The site on this cytochrome c from Paenibacillus poses a mostly polar problem. A binder must complement small polar side chains, several charges and a glycine-rich loop, with only scattered nonpolar groups to bury.

Target sequence: MNAESIVKANCISCHGDTLDGRGAANKNLQKVGAKLSKDQIANQINNGGNGMPGFKGKLKPEEVTAVADWLAAKK

Starting minibinder, 85 residues: SNYHYYLLYMIKYPLRELERRRGKMTKKMRRLIREIKEYAEKLSEKKMEQFLDIVSDTADYIIDKSPKYAENQLENLLMAAKNLL

Co-folded model of the target and the binder:
């Protein structure tokens, strides 16, 4: 399953169609790879926090890895 | 007035509006919305503040989306409520 499809299914309702955060700078993912490592992004996806759901148990580890890789490339 | 009841109203209102405005409400969507409200009632005021923003964003976003997509977003919203508890 490709990362973009997973992001559209699970992330854009809160992070926006363009990942701009829907007006909240702390939800903007457009340059998240410049701020966080792939492993930090994967940890955030798995565990959630500050109102973000944790996706451990819903997304498979390989799906989390794919999304984290895809997001980490955004600088 | 009581800030707790204000926050709970602010969380429930977008969910009520979602039910009123969507043309395609499945039984699963109604169940998920009920469960989200039940978990929200258990949250502290600080957790309600965190939850309010994502409830409003999600409810607004899915008004015109397919039933399957809307159900998935409501499942994610329920997961968020449980994680805040």
């Amino acid at each position: 399953m490709n990362a973009e499809s997973i992001v559209k299914a699970n992330c854009i309702s809160c992070h926006g169609d363009t990942l701009d955060g829907r007006g909240a700078a702390n939800k903007n993912l457009q340059k998240v790879g410049a701020k966080l490592s792939k492993d930090q992004i994967a940890n955030q996806i798995n565990n959630g926090g500050n109102g973000m759901p944790g996706f451990k148990g819903k997304l498979k580890p390989e799906e989390v890895t794919a999304v984290a890789d895809w997001l980490a490339a955004k600088k | 007035s009581n800030y707790h009841y204000y926050l709970l109203y602010m969380i429930k209102y977008p969910l009520r509006e979602l039910e009123r405005r969507r043309g395609k409400m499945t039984k699963k969507m109604r169940r998920l919305i009920r469960e989200i409200k039940e978990y929200a009632e258990k949250l502290s005021e600080k957790k309600m503040e965190q939850f309010l923003d994502i409830v409003s964003d999600t409810a607004d976003y899915i008004i015109d989306k397919s039933p399957k997509y809307a159900e998935n977003q409501l499942e994610n919203l329920l997961m968020a409520a449980k994680n805040l508890l």

All structures and outcomes here are inferred from computational prediction, and none is measured. The binder initially meets the target through helix 3, helix 4 and the loop between them. Mutations always refer to the binder, and each step is built on and compared with the best design so far.

Step 1 makes N83S in helix 4, where the asparagine only grazes the target loop between N47 and G54. The modelled interface is essentially unchanged, and the mutation is not kept. Serine likewise makes only marginal contact, with target M52 and P53.

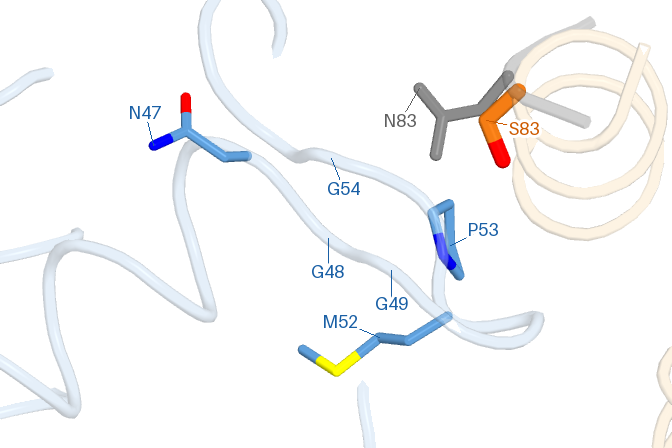
N83S near target N47, G49, M52 and P53, with the old side chain gray, the new one orange and target residues blue. Each close-up shows one of several predicted models, with close polar atoms joined by dashes; the text follows the consensus of the predictions, so the two can differ.

In step 2, Q73G removes a helix 4 glutamine that hydrogen bonds to target S13 and the backbone of A9. The predicted effect is strongly negative. No reliable pose emerges, perhaps because glycine gives up these bonds and also favors helices poorly.

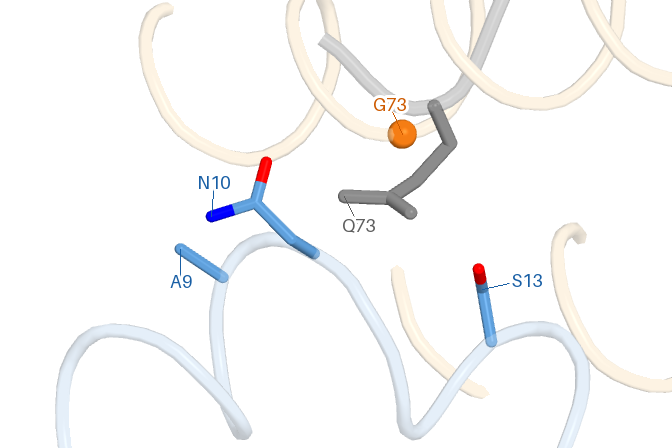
Q73G beside target A9, N10 and S13.

Step 3 combines Y61N and N76E. The loop tyrosine rests against target I12, S13 and R22 and bonds to D17, while the helix 4 asparagine bonds to target N10 and K58 and touches F55. The modelled interface deteriorates sharply. The binder's placement becomes uncertain, and either lost aromatic packing or the lost amide donor could be responsible.

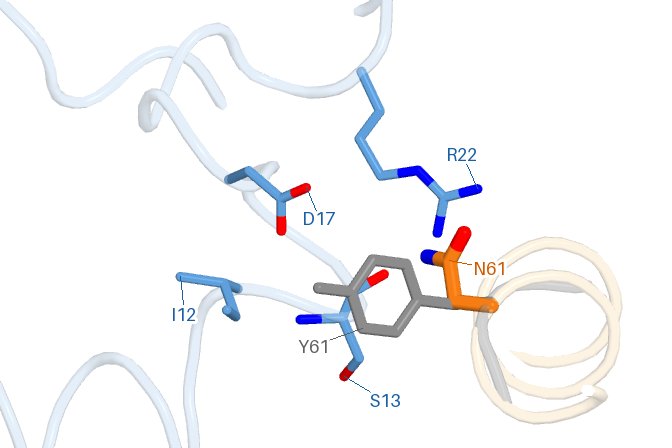
Y61N, overlaid on the earlier pose, with target I12, S13, D17 and R22.

Step 4 tries Q73M, replacing the amide that bonds to target A9 and S13. This is predicted to be very harmful. The complex is no longer well defined, which suggests that similar length cannot substitute for hydrogen bonding.

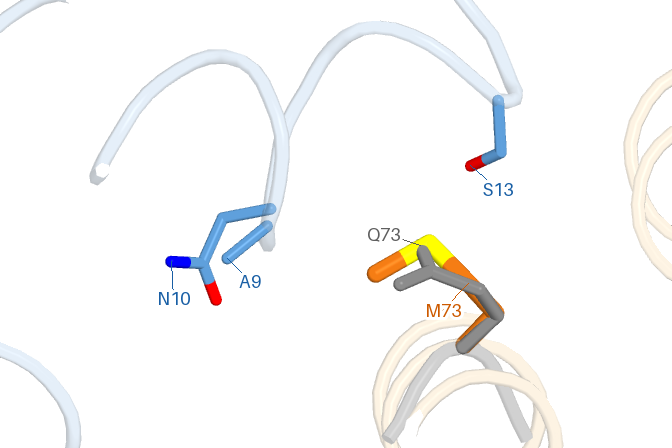
Q73M near target A9, N10 and S13.

Step 5 introduces A80S at a helix 4 alanine lying against target P53. The modelled interface improves greatly, and A80S is carried forward. Serine keeps the proline contact and bonds to the backbone of target G51, while binder I54 gains contact with target C14. A small hydroxyl probably suits this loop because glycine leaves the main chain accessible.

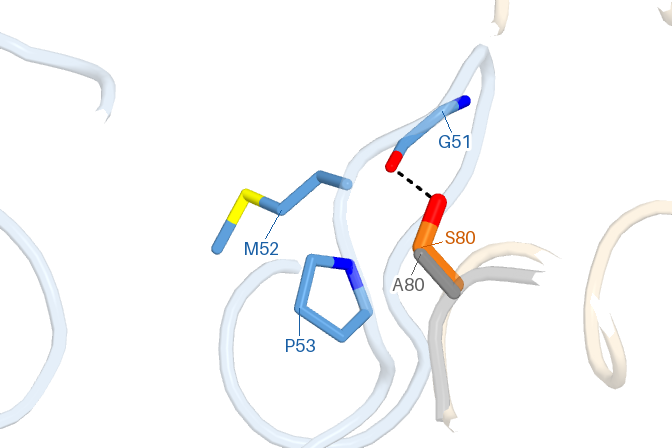
A80S with target G51, M52 and P53.

In step 6, Y69R replaces a helix 4 tyrosine that covers target A9 and bonds to the backbone of K8. A large negative effect is predicted. No dependable pose remains, possibly because arginine lacks the ring and brings positive charge near target K8.

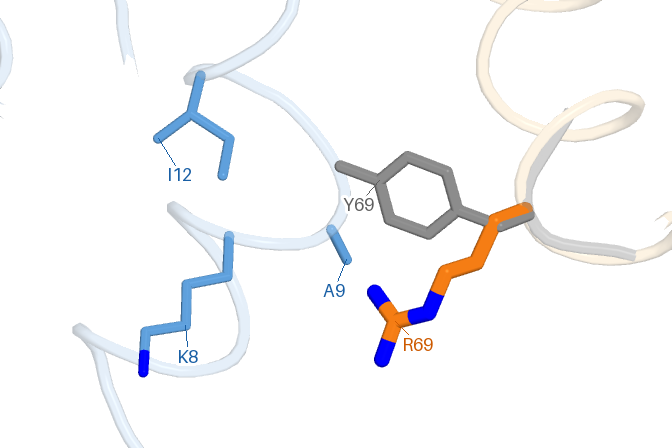
Y69R, overlaid on the earlier pose, with target K8, A9 and I12.

Step 7, Q73V, again changes the glutamine facing target A9 and S13. The modelled interface deteriorates severely. The binder cannot be placed reliably, and a likely reason is that valine, like glycine and methionine, cannot reproduce the amide's bonds.

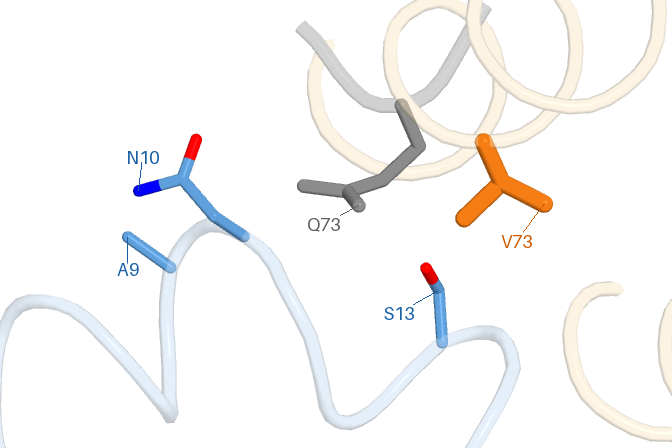
Q73V alongside target A9, N10 and S13.

Step 8 makes T58Q in helix 3, where threonine lightly brushes target S13, C14 and R22. The mutation is predicted to be highly harmful. It leaves the pose uncertain, a result that threonine's faint contacts do not explain.

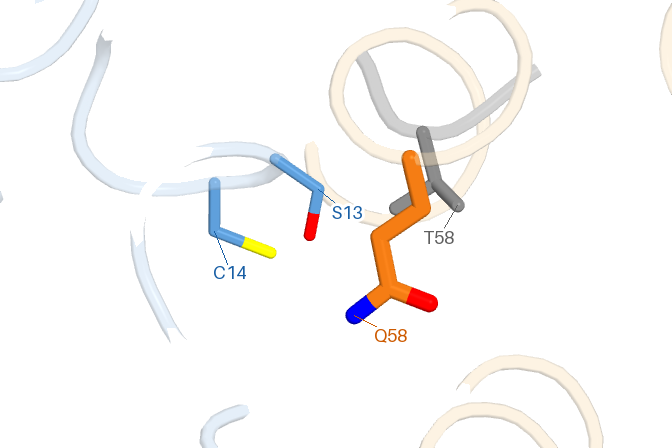
T58Q near target S13 and C14.

Step 9 pairs M79F with S80K in helix 4. Methionine lies against target P53, F55 and K58, and serine bonds to the target G51 backbone. The predicted effect is strongly negative, with no trustworthy pose. Either bulkier residue might crowd the target loop, but their effects cannot be separated.

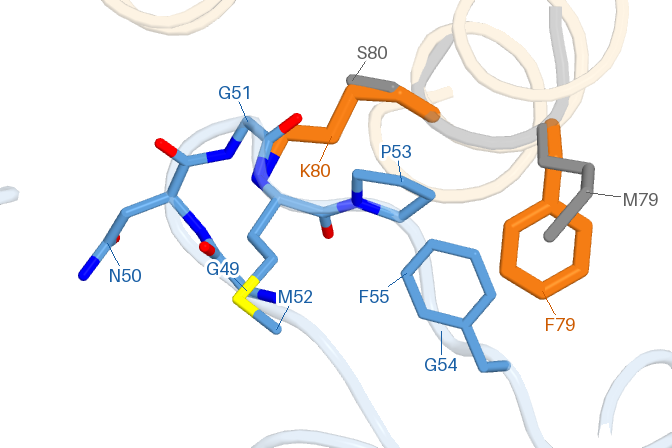
M79F and S80K, overlaid on the earlier pose, with target G49 through F55.

In step 10, Y61F removes the hydroxyl from the tyrosine bonded to target D17, and S80T adds a methyl group beside target G51 and P53. Together they are predicted to be very harmful. No clear arrangement results, which could reflect the missing bond, crowding at the target loop, or both.

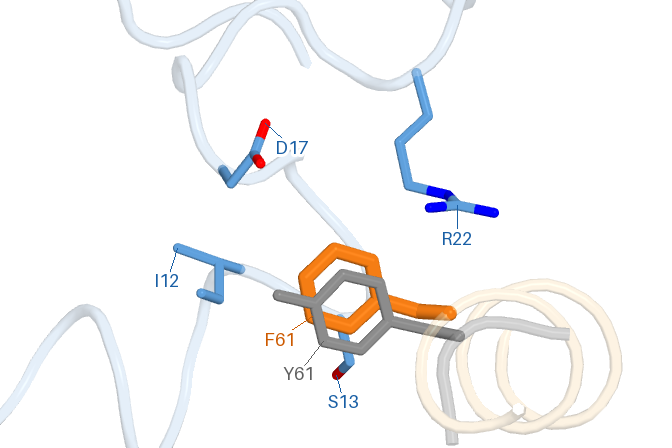
Y61F with target I12, S13, D17 and R22.

Step 11 combines D53E, at a helix 3 residue that scarcely reaches target K27, with M79Q, at the methionine against target P53, F55 and K58. The modelled interface deteriorates greatly, and the pose becomes unreliable. A polar amide may suit the proline and phenylalanine poorly, although D53E could also contribute.

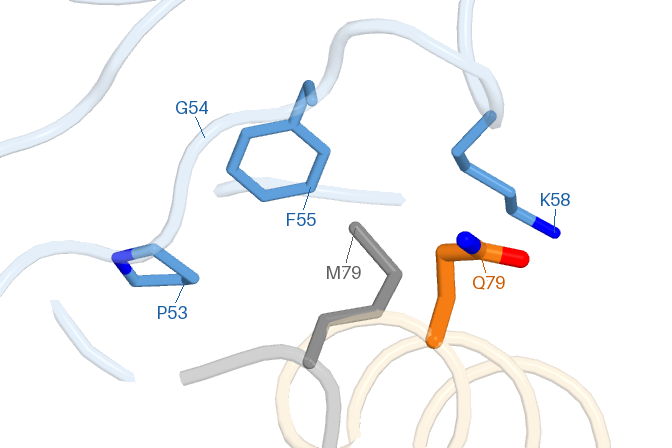
M79Q beside target P53, G54, F55 and K58.

Step 12 places Y69W and E75W in helix 4. The tyrosine contacts target K8 and A9, whereas the glutamate only skims target K58. The prediction is strongly negative. No pose is well supported, and either large indole may be hard to accommodate.

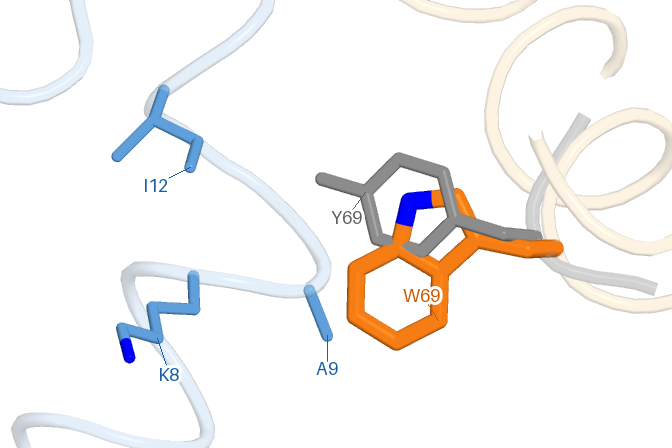
Y69W near target K8, A9 and I12.

Step 13 joins T58Q and N83S. In the best design so far, threonine still brushes target S13, C14 and R22, and asparagine bonds to the target N47 backbone. The modelled interface improves, and both mutations are kept. Q58 bonds to target S13, while S83 rests on target G49 and bonds to the backbone of G51 and M52. Binder E75 gains a salt bridge to target K58, and binder D57 loses its bridge to target K27. Neither mutation helps in its earlier solo test, although N83S is tested there without S80. The serines may together seat the binder in a way that accommodates Q58.

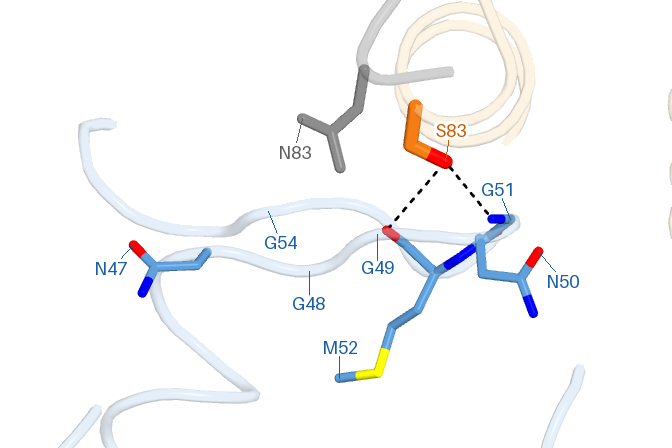
N83S with target N47 through M52 and G54.

Step 14 repeats Q73M, now at a glutamine whose only steady bond is to the target A9 backbone. It is predicted to be very harmful. Methionine finds no lasting contact, and binder S83 loses its hold on the target loop, suggesting that the amide helps position helix 4 as a whole.

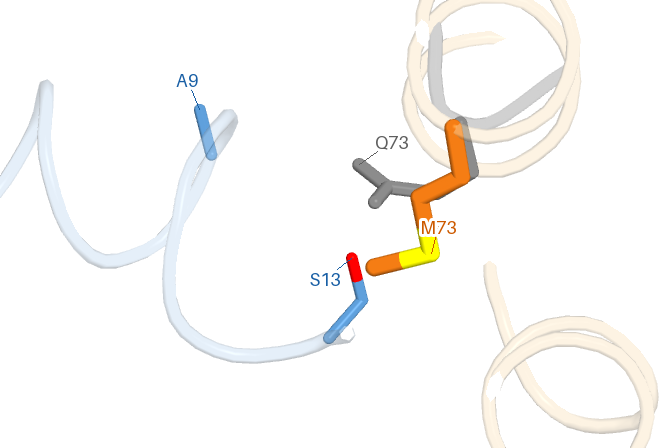
Q73M beside target A9 and S13.

Step 15 makes I63V at a loop residue with no consistent target contact. The predicted effect is negative. Valine also stays clear of the target, and binder Q73 regains its bond to target S13, so the contacts do not explain the decline.

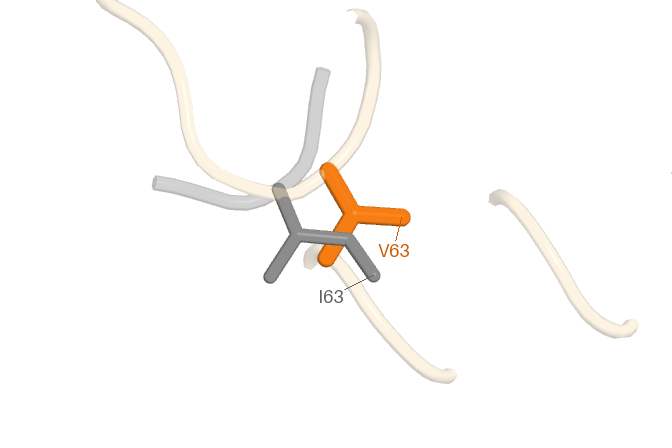
I63V, with no target residue close enough to draw.

In step 16, E75W replaces the glutamate now paired with target K58. The modelled interface deteriorates sharply. Tryptophan lies against target F55 and K58, but this packing apparently cannot make up for the salt bridge. Binder Y61 also loses contact with target I12.

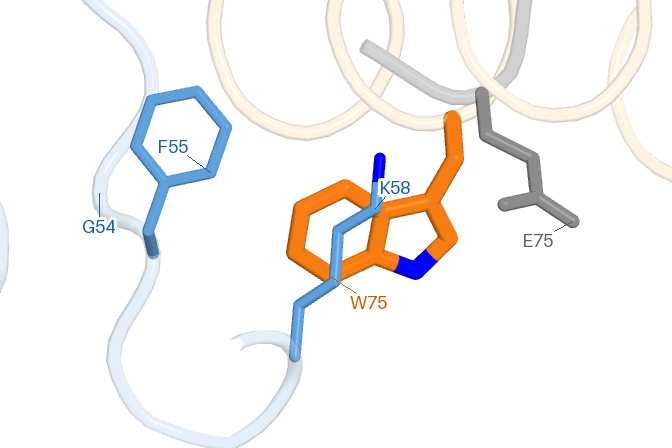
E75W near target G54, F55 and K58.

Step 17 combines D57E and D60N. In helix 3, D57 touches target R22 and makes a backbone hydrogen bond with it, while loop residue D60 hardly reaches that arginine. The pair is predicted to be highly harmful. E57 keeps only a glancing contact with target R22, and N60 has no stable partner. The added length or the lost charge may be the cause.

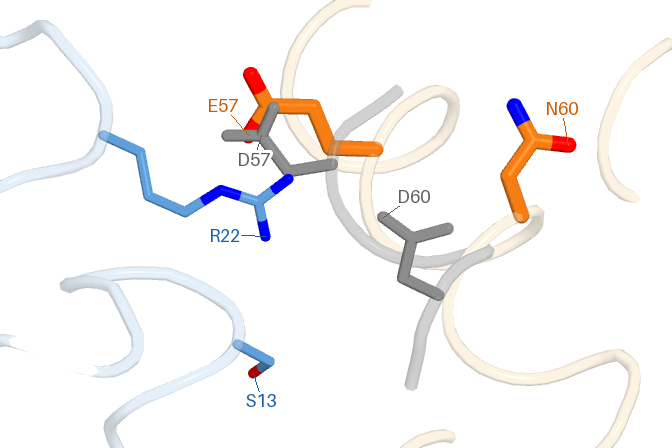
D57E and D60N with target S13 and R22.

Step 18, E75A, truncates the glutamate that bridges to target K58. The predicted effect is strongly negative. No reliable pose is found, and since small and large uncharged replacements both fare badly, the carboxylate probably matters.

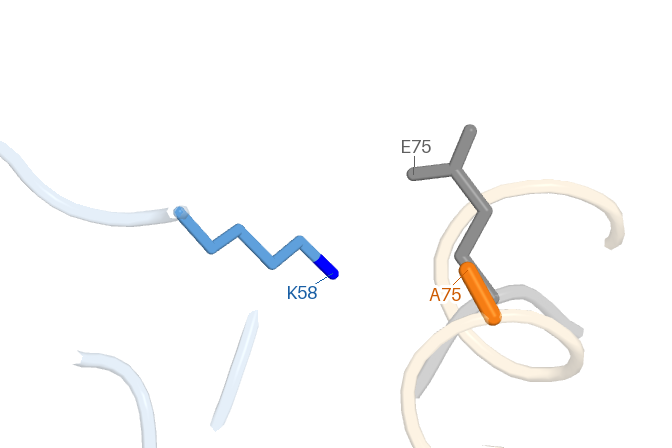
E75A beside target K58.

The best design overall comes from step 13 and carries T58Q, A80S and N83S. Its modelled interface is confidently predicted and greatly improved over the start.

Final sequence: SNYHYYLLYMIKYPLRELERRRGKMTKKMRRLIREIKEYAEKLSEKKMEQFLDIVSDQADYIIDKSPKYAENQLENLLMSAKSLL

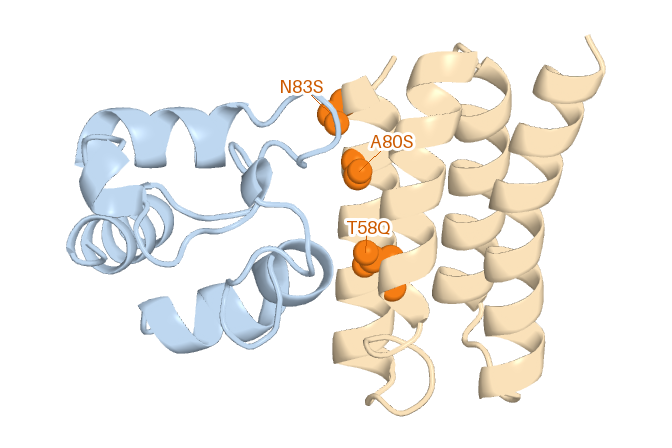
The final complex, with the target pale blue, the binder pale orange and side chains that differ from the start as orange spheres.

The predictions favor a binder that hydrogen bonds to this target's exposed backbone, chiefly from helix 4. Serines at binder positions 80 and 83 suit the target loop around G51, with nonpolar I54, M79 and L84 of the binder packed alongside. Binder position 73 favors a glutamine directed at the target A9 backbone. The amides of binder N72 and N76 engage target N10 and K58, and an acid at binder position 75 pairs with that lysine. Binder tyrosines 61 and 69 combine ring packing with hydrogen bonds, while Q58 is favored only in the design that also has S83.

The predictions disfavor glycine or nonpolar residues at binder position 73, arginine at 69, loss of the acid at 75 and valine at 63. More tentatively, because these mutations come only in pairs, they argue against enlarging binder S80, replacing Y61, N76 or M79, or altering the acids near target R22.